# Editing an antibody Fv against an E. coli LysR family regulator

The starting design is an antibody Fv whose loops sit across a mostly helical surface of a LysR family transcriptional regulator from Escherichia coli. Nothing here comes from an experiment: structures and effects on binding alike are computed.

Target sequence: MMKIEPSILPSLAWFALIVRAGSFSIAASEMGITRAALSQNLKSLEERLNTKLIYRTTRNMSLTEEGQRLYEVLVSALGQIDDAL

Starting design: VH: DVQLQESGPSLVKPSQTLSLTCSVTGDSVGSRYWSWIRKFPGNRLEYMGYVSNTGDSYYNPSLKSRISITRDTSKNQYYLDLNSVTTEDTATYYCANNAMVYWGQGTLVTVSA VL: DIVLTQSPATLSVTPGNSVSLSCRASQSVEDDLHWYQQKSHESPRLLIKFATTLVSGIPSRFSGSGSGTDFTLSINSVETEDFGMYFCQQSDGETVTFGGGTKLEIK

The predicted pose of the binder on its target:
Amino acid sequence: MMKIEPSILPSLAWFALIVRAGSFSIAASEMGITRAALSQNLKSLEERLNTKLIYRTTRNMSLTEEGQRLYEVLVSALGQIDDAL
Amino acid sequence: DVQLQESGPSLVKPSQTLSLTCSVTGDSVGSRYWSWIRKFPGNRLEYMGYVSNTGDSYYNPSLKSRISITRDTSKNQYYLDLNSVTTEDTATYYCANNAMVYWGQGTLVTVSA
Amino acid sequence: DIVLTQSPATLSVTPGNSVSLSCRASQSVEDDLHWYQQKSHESPRLLIKFATTLVSGIPSRFSGSGSGTDFTLSINSVETEDFGMYFCQQSDGETVTFGGGTKLEIK
Repeated sequence: MMKIEPSILPSLAWFALIVRAGSFSIAASEMGITRAALSQNLKSLEERLNTKLIYRTTRNMSLTEEGQRLYEVLVSALGQIDDAL
Repeated sequence: DVQLQESGPSLVKPSQTLSLTCSVTGDSVGSRYWSWIRKFPGNRLEYMGYVSNTGDSYYNPSLKSRISITRDTSKNQYYLDLNSVTTEDTATYYCANNAMVYWGQGTLVTVSA
Repeated sequence: DIVLTQSPATLSVTPGNSVSLSCRASQSVEDDLHWYQQKSHESPRLLIKFATTLVSGIPSRFSGSGSGTDFTLSINSVETEDFGMYFCQQSDGETVTFGGGTKLEIK
């Protein structure tokens, strides 16, 4: 969208990586950061969007309705960028 | 091959600011998270904090009022500033990536009158 | 903060023998426990990530086990280059913390 601030784009990409990995530990390992840092980044993104994207209630993570909708858009958008490159 | 190297003074007087630079080669500072860790005499390691790939920083709560970690992507460097040091801040300071797979060689900083 | 307690503080071993090093967390860190080796005048070297995963390039005589609060680093048939300090580290909590270390020395 035309109103997206560029500074949020890295956090959106990380959200997509977390969802694809299905695990904070796996995503953190792939990104070369600690699990603590990954969780802090997700919290920051959720605060900026004023919405919850991922529930982390047990060992499994699950997406909120908003999180699932955002992920589907991100996968499509990143795919279009890959095709253009 | 990511390489990190610390630089800065080896001696700092009490109440001054300890300032260190980490120079990174083989990767872009702007693309990753970067950490500072220190090892005290007696082999105790303390994680100090990191700067993120967006330039935001997170600090160990024990240091929060005194620490600043910043970066300069044009120089491919990131920095540690620790204010109001005492002799208890004498340690070997390491830069490392956030996951602590790649470490600098470490630099001993002595705080002494 | 999550406290990591390593034991023993010093472990003397004859090369060729096997050893186990202990790390206990003050609360569960699940599998977010990592092991480092640090020899004199060197930087820490990551050996085991996520409790059990051997890092590429680390000799297979190193292995890790445990989860939750109790973790073990095992070294089968210790070699002379293995002597030095060993640290555990967790990053599950809000702040990364390290154990106090175990010194592995020649008997």

Numbering runs sequentially along each chain, without an antibody scheme. Binder residues are labelled heavy or light, and all others belong to the target.

At the centre, heavy Asn98 and Ala99 in CDR-H3 lie along the target loop from Gly32 to Thr34. Heavy Tyr33 touches Trp14, Ile33 and Ala37, while CDR-H2 reaches Trp14, Ala37 and Gln40. Light Glu30, Asp31 and Asp92 form salt bridges with the target's Arg35, and light Phe50 rests against Ser25 and Ser29.

## Trial 1: heavy Y50V and T54Y

If I had to sum up the prediction for heavy Y50V with T54Y in a word, it'd be worse. In the starting design, heavy Tyr50 rests on Ala37 and hydrogen bonds to Gln40, while heavy Thr54 only grazes Ser7. The variant cannot be placed reliably. Valine lacks tyrosine's reach and hydroxyl, a plausible cost, but either edit could be responsible.

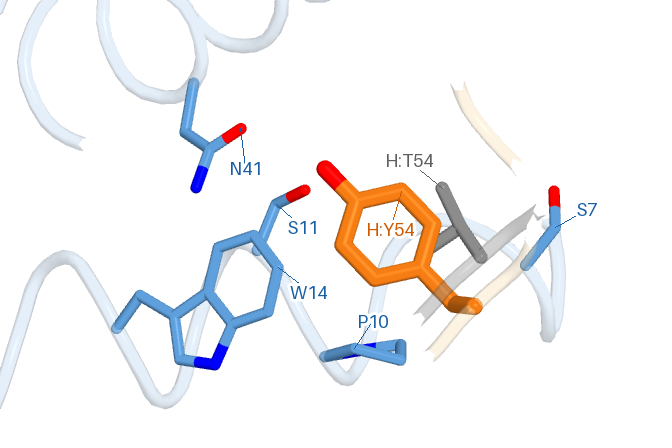
Heavy T54Y near target Ser7, Pro10, Ser11 and Trp14, with the old side chain gray, the new one orange and target residues blue. The close-ups each come from a single predicted structure, whose polar contacts are dashed; only those that persist from model to model count as bonds in the text.

## Trial 2: heavy N98D

With heavy N98D, predicted binding comes out weaker than for the current lead, still the starting design. Heavy Asn98 lies against Ile33 and hydrogen bonds to the backbone and side chain of Thr34. Aspartate keeps the shape but trades the amide's donor group for a negative charge, which may be why no dependable pose emerges.

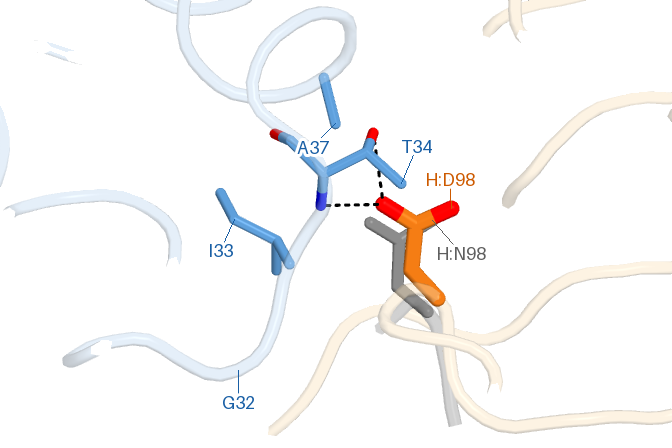
Heavy N98D beside target Gly32, Ile33, Thr34 and Ala37.

## Trial 3: light S91A and D92L

The variant with light S91A and D92L is predicted to engage the target more strongly than the current lead, and both edits carry forward. Light Ala91 keeps the serine's contact with Thr34 and its backbone hydrogen bond to Ala36. Light Leu92 gives up the salt bridge and merely brushes Arg35, and heavy Asn98 loses its bond to the Thr34 side chain. These contacts don't explain the gain.

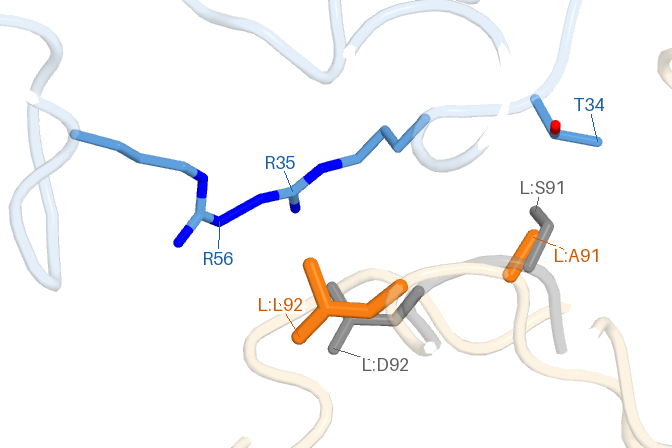
Light S91A and D92L with target Thr34, Arg35 and Arg56.

## Trial 4: light A91I

As long as light A91I is included, the binder is expected to fall far short of the current lead. Light Ala91 sits against Thr34, close enough to bond backbone to backbone with Ala36. The variant has no trustworthy placement. Since serine and alanine both fit, I suspect the branched isoleucine is too bulky for that close approach.

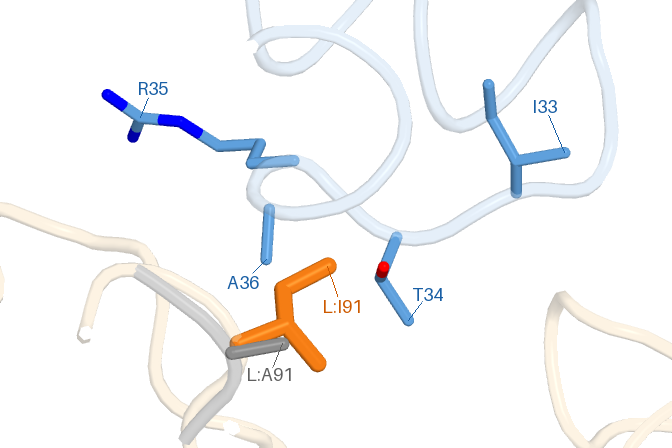
Light A91I, laid onto the earlier design's pose, with target Ile33, Thr34, Arg35 and Ala36.

## Trial 5: heavy N98G and A99S

Summary for heavy N98G with A99S: a predicted setback. Heavy Asn98 holds Ile33 and the Thr34 backbone, while heavy Ala99 nestles against Gly32 and Ile33 and makes a backbone hydrogen bond with Gly32. The variant's pose is uncertain. Glycine removes the amide and may loosen the loop, and serine adds polarity at a snug spot, so either could hurt.

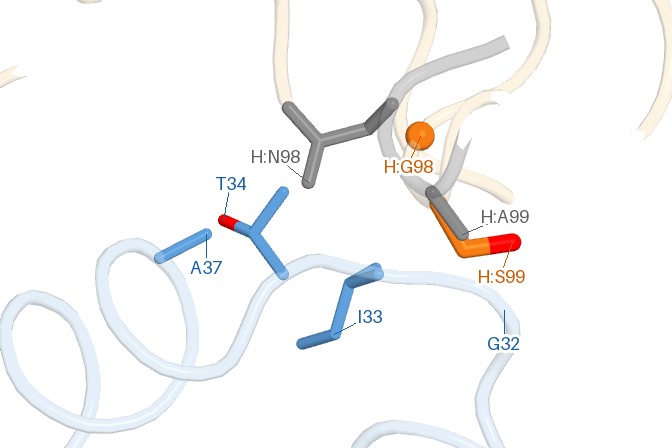
Heavy N98G and A99S along target Gly32, Ile33 and Thr34.

## Trial 6: heavy N98D and light T52S

Checked in silico, heavy N98D with light T52S looks like a major downgrade. No convincing complex forms. Light Thr52 has no lasting target contact, so suspicion falls on losing the heavy Asn98 amide beside Thr34. The drop is steeper than for heavy N98D alone, though the background differs as well as the second edit.

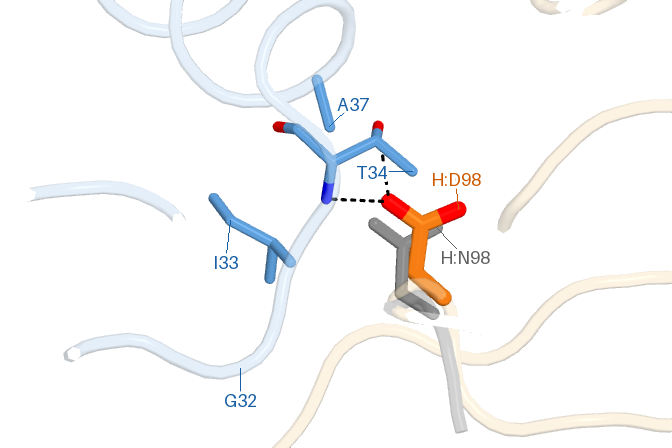
Heavy N98D with target Gly32, Ile33, Thr34 and Ala37.

## Trial 7: heavy N53D

In a word, the prediction for heavy N53D is better, and the edit joins the current lead. Heavy Asn53 leans on Trp14, whereas the aspartate makes no consistent contact with the target in this model. The contacts offer no reason for the improvement.

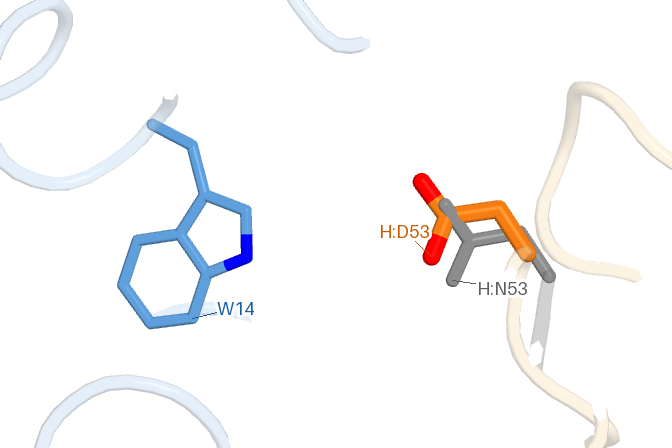
Heavy N53D and target Trp14.

## Trial 8: heavy Y50D and T54S

With heavy Y50D and T54S, computed binding comes out far weaker than for the current lead. There, heavy Tyr50 spans Ala37 and Gln40, and heavy Thr54 now touches Pro10. The variant finds no reliable pose. A short carboxylate seems a poor substitute for a ring lying on alanine, although losing the threonine's methyl group may also contribute.

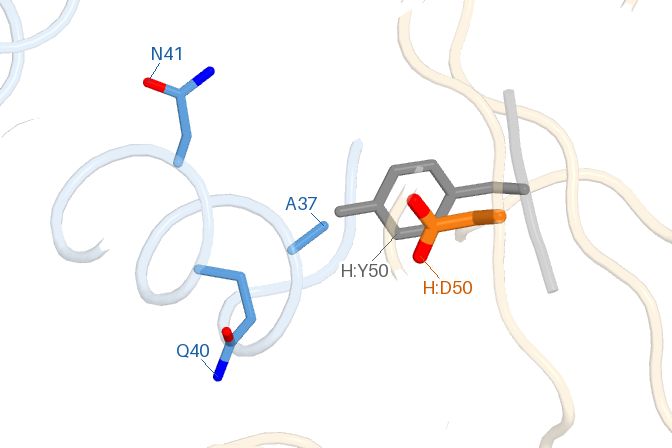
Heavy Y50D facing target Ala37, Gln40 and Asn41.

## Trial 9: heavy N98F and A99K

The variant with heavy N98F and A99K is modelled as engaging the target much less strongly than the current lead. Heavy Asn98 and Ala99 hug Gly32 to Thr34, with the bond to the Thr34 side chain present again. Both replacements are large, and phenylalanine cannot supply the amide's hydrogen bonds. Crowding seems likely, but there is no credible pose to confirm it.

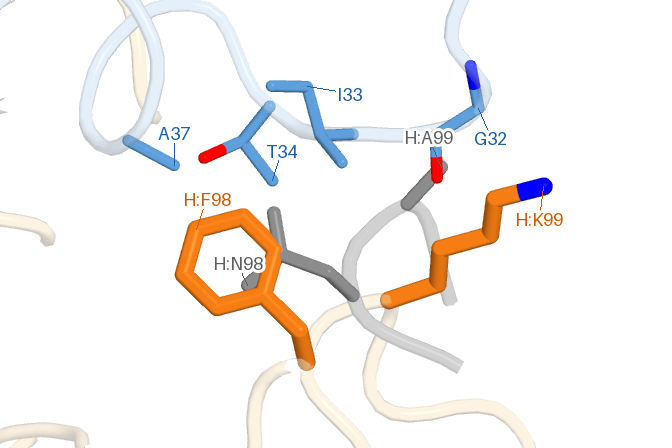
Heavy N98F and A99K beside target Gly32, Ile33 and Thr34.

## Trial 10: heavy Y50I

As long as it carries heavy Y50I, the binder is predicted to trail the current lead by a wide margin. This trial isolates heavy Tyr50, and without it the Fv has no settled placement. Isoleucine is hydrophobic, but it offers neither a flat ring for Ala37 nor a hydroxyl for Gln40. I infer that this site wants reach and hydrogen bonding as well as nonpolar surface.

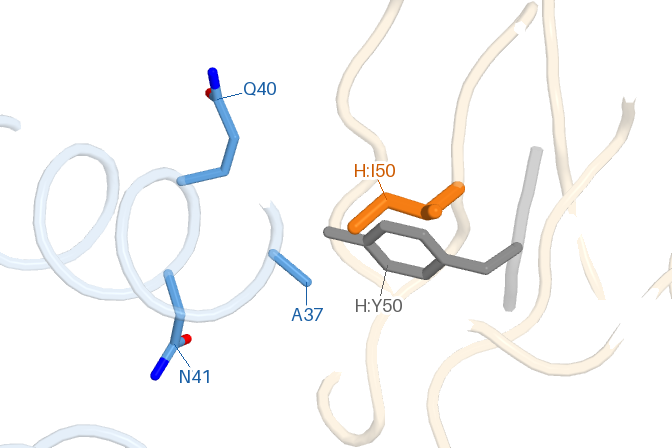
Heavy Y50I with target Ala37, Gln40 and Asn41.

## Trial 11: heavy Y33M

Summary for heavy Y33M: a predicted improvement, which is carried forward. By this stage heavy Tyr33 touches Ile33 and Ala37 but no longer Trp14. Methionine keeps Ile33 and exchanges Ala37 for Trp14. Nearby, heavy Tyr50 gains a hydrogen bond to Asn41, and heavy Tyr58 settles against the same residue. The flexible, nonpolar side chain probably fits this patch better and lets its neighbours close in.

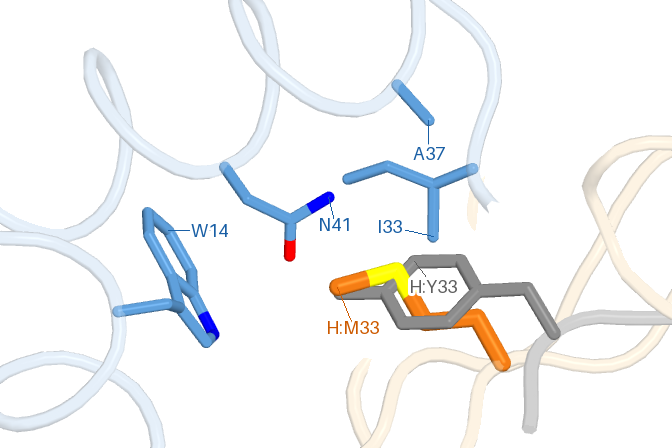
Heavy Y33M among target Trp14, Ile33, Ala37 and Asn41.

## Trial 12: heavy A99Q

In silico, heavy A99Q looks like a severe downgrade. Glutamine still touches Gly32 and Ile33 and even hydrogen bonds to the Ile33 backbone, but the alanine's backbone bond with Gly32 is gone. My reading is that the longer side chain shifts the loops out of register, and the new bond does not make up for it.

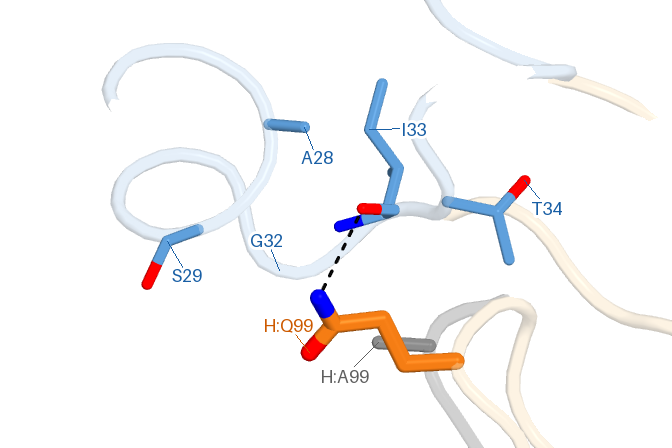
Heavy A99Q near target Ala28, Ser29, Gly32 and Ile33.

## Trial 13: heavy N98D and light L92I

If I had to sum up the prediction for heavy N98D with light L92I, it'd be far worse. In the current lead, heavy Asn98 meets Ile33 and the Thr34 backbone, and light Leu92 now lies against Arg35. The variant's placement is unresolved. The aspartate is already a liability on its own, and the isoleucine's share cannot be separated out.

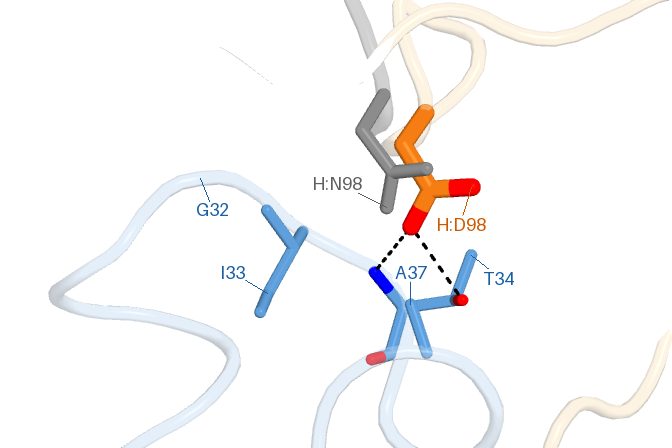
Heavy N98D next to target Gly32, Ile33 and Thr34.

## Trial 14: heavy A99V

With heavy A99V, modelled binding comes out weaker than for the current lead. Valine retains Ile33 but loses both the packing and the backbone bond with Gly32, and heavy Tyr58 comes away from Asn41. The penalty is milder than for glutamine, yet the same backbone bond disappears, suggesting that size matters more here than polarity.

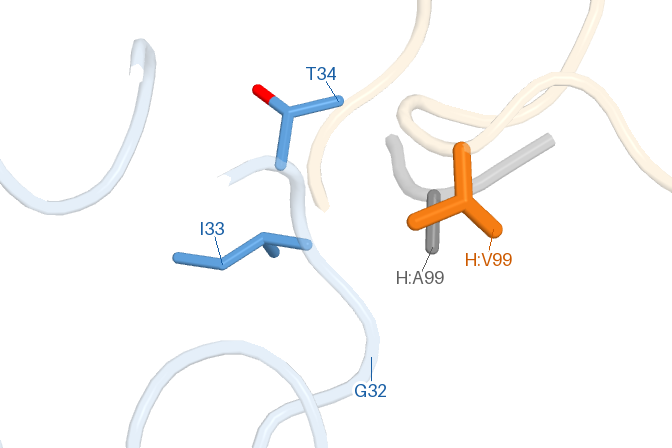
Heavy A99V with target Gly32, Ile33 and Thr34.

## Trial 15: heavy Y50W

The heavy Y50W variant is predicted to engage the target less strongly than the current lead. Tryptophan preserves the Ala37 contact and the Gln40 hydrogen bond, but only touches Asn41 where tyrosine bonds to it. Heavy Tyr58 also loses Asn41, and heavy Ala99 no longer presses against Gly32. The larger ring seems to do part of tyrosine's job while unsettling the surrounding fit.

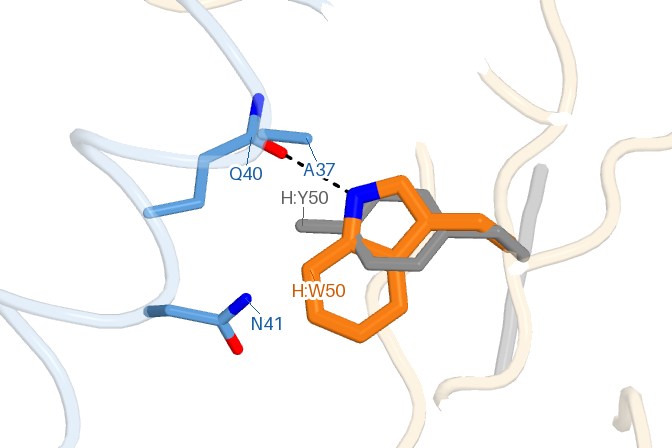
Heavy Y50W beside target Ala37, Gln40 and Asn41.

## Trial 16: heavy D53F and light G93N

As long as heavy D53F and light G93N are included, the binder is expected to outbind the current lead by a wide margin, and both are kept. Heavy Asp53 has by now come to touch and hydrogen bond with Trp14. Phenylalanine drops that bond but spreads over Pro10, Ser11 and Trp14. Light position 93 only skims Ala36, before and after.

Elsewhere, heavy Ser52 gains a hydrogen bond to Asn41, light Lys49 bonds to Ser29, and light Phe50 reaches Arg35. An aromatic ring against proline and tryptophan is the likelier source of the gain, though neither edit is tested alone.

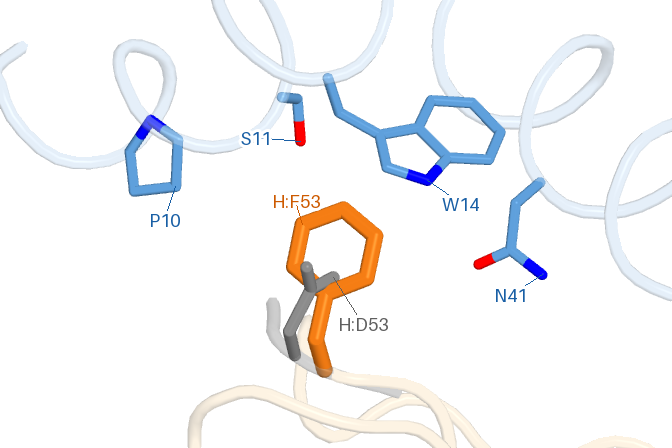
Heavy D53F with target Pro10, Ser11, Trp14 and Asn41.

## Trial 17: heavy N98D and light N93D

Summary for heavy N98D with light N93D: a large predicted setback. Heavy Asn98 bonds to the backbone and side chain of Thr34, whereas light Asn93 hardly reaches Ala36. With both amides turned into acids, no reliable complex emerges. The lost donor beside Thr34 is the obvious suspect, but the extra light-chain charge may matter too.

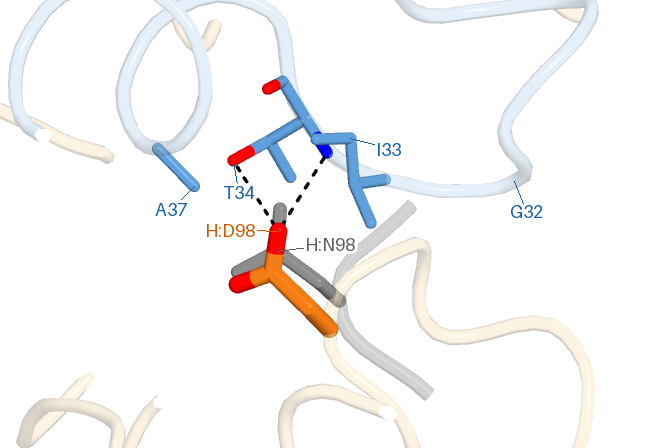
Heavy N98D alongside target Gly32, Ile33, Thr34 and Ala37.

## Trial 18: heavy M33Y and N98D

Checked computationally, heavy M33Y with N98D looks like a steep downgrade. Heavy Met33 touches Trp14, Ile33 and Asn41, and heavy Asn98 holds Ile33 and Thr34. The variant cannot be positioned with any certainty. Each edit installs a residue that fares worse in an earlier single comparison, so both probably contribute.

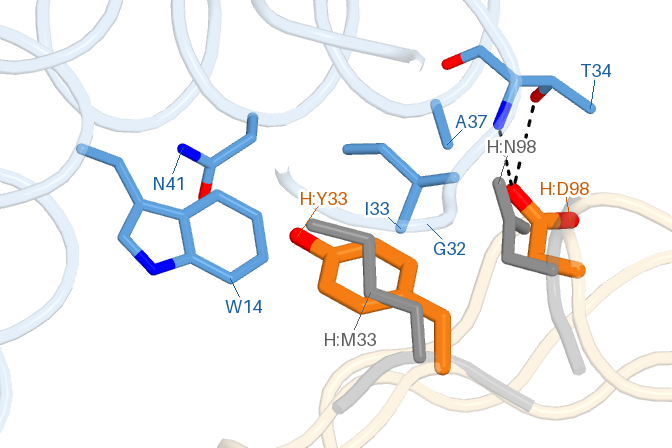
Heavy M33Y and N98D with target Trp14, Ile33, Thr34 and Asn41.

## The final design

The best design overall comes from trial 16. It differs from the start by heavy Y33M and N53F and light S91A, D92L and G93N. It is predicted to bind far better than the starting design, and its interface is modelled with confidence.

Final sequence: VH: DVQLQESGPSLVKPSQTLSLTCSVTGDSVGSRMWSWIRKFPGNRLEYMGYVSFTGDSYYNPSLKSRISITRDTSKNQYYLDLNSVTTEDTATYYCANNAMVYWGQGTLVTVSA VL: DIVLTQSPATLSVTPGNSVSLSCRASQSVEDDLHWYQQKSHESPRLLIKFATTLVSGIPSRFSGSGSGTDFTLSINSVETEDFGMYFCQQALNETVTFGGGTKLEIK

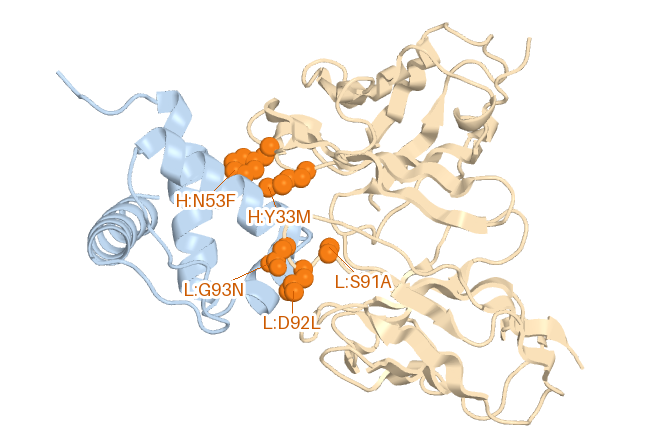
The whole final complex, with the target pale blue, the binder pale orange and side chains that differ from the start as orange spheres.

## What this target wants from a binder

The predictions favor a close fit along the target from Gly32 to Ala36: asparagine at heavy 98 to hydrogen bond with Thr34, alanine at heavy 99 to pair with the Gly32 backbone, and a small residue at light 91. At heavy 50 they favor tyrosine, which covers Ala37 and bonds to Gln40 and Asn41, with heavy Tyr58 alongside.

Around Trp14 they favor nonpolar side chains, namely methionine at heavy 33 and, on the evidence of a paired edit, phenylalanine at heavy 53. Light Glu30 and Asp31 provide acidic partners for the target's Arg35, though neither is tested, and light 92 can be leucine without its salt bridge.

The changes to avoid, by these predictions, are aspartate or other loss of the amide at heavy 98, added bulk at heavy 99 or light 91, and replacement of heavy Tyr50, even by tryptophan.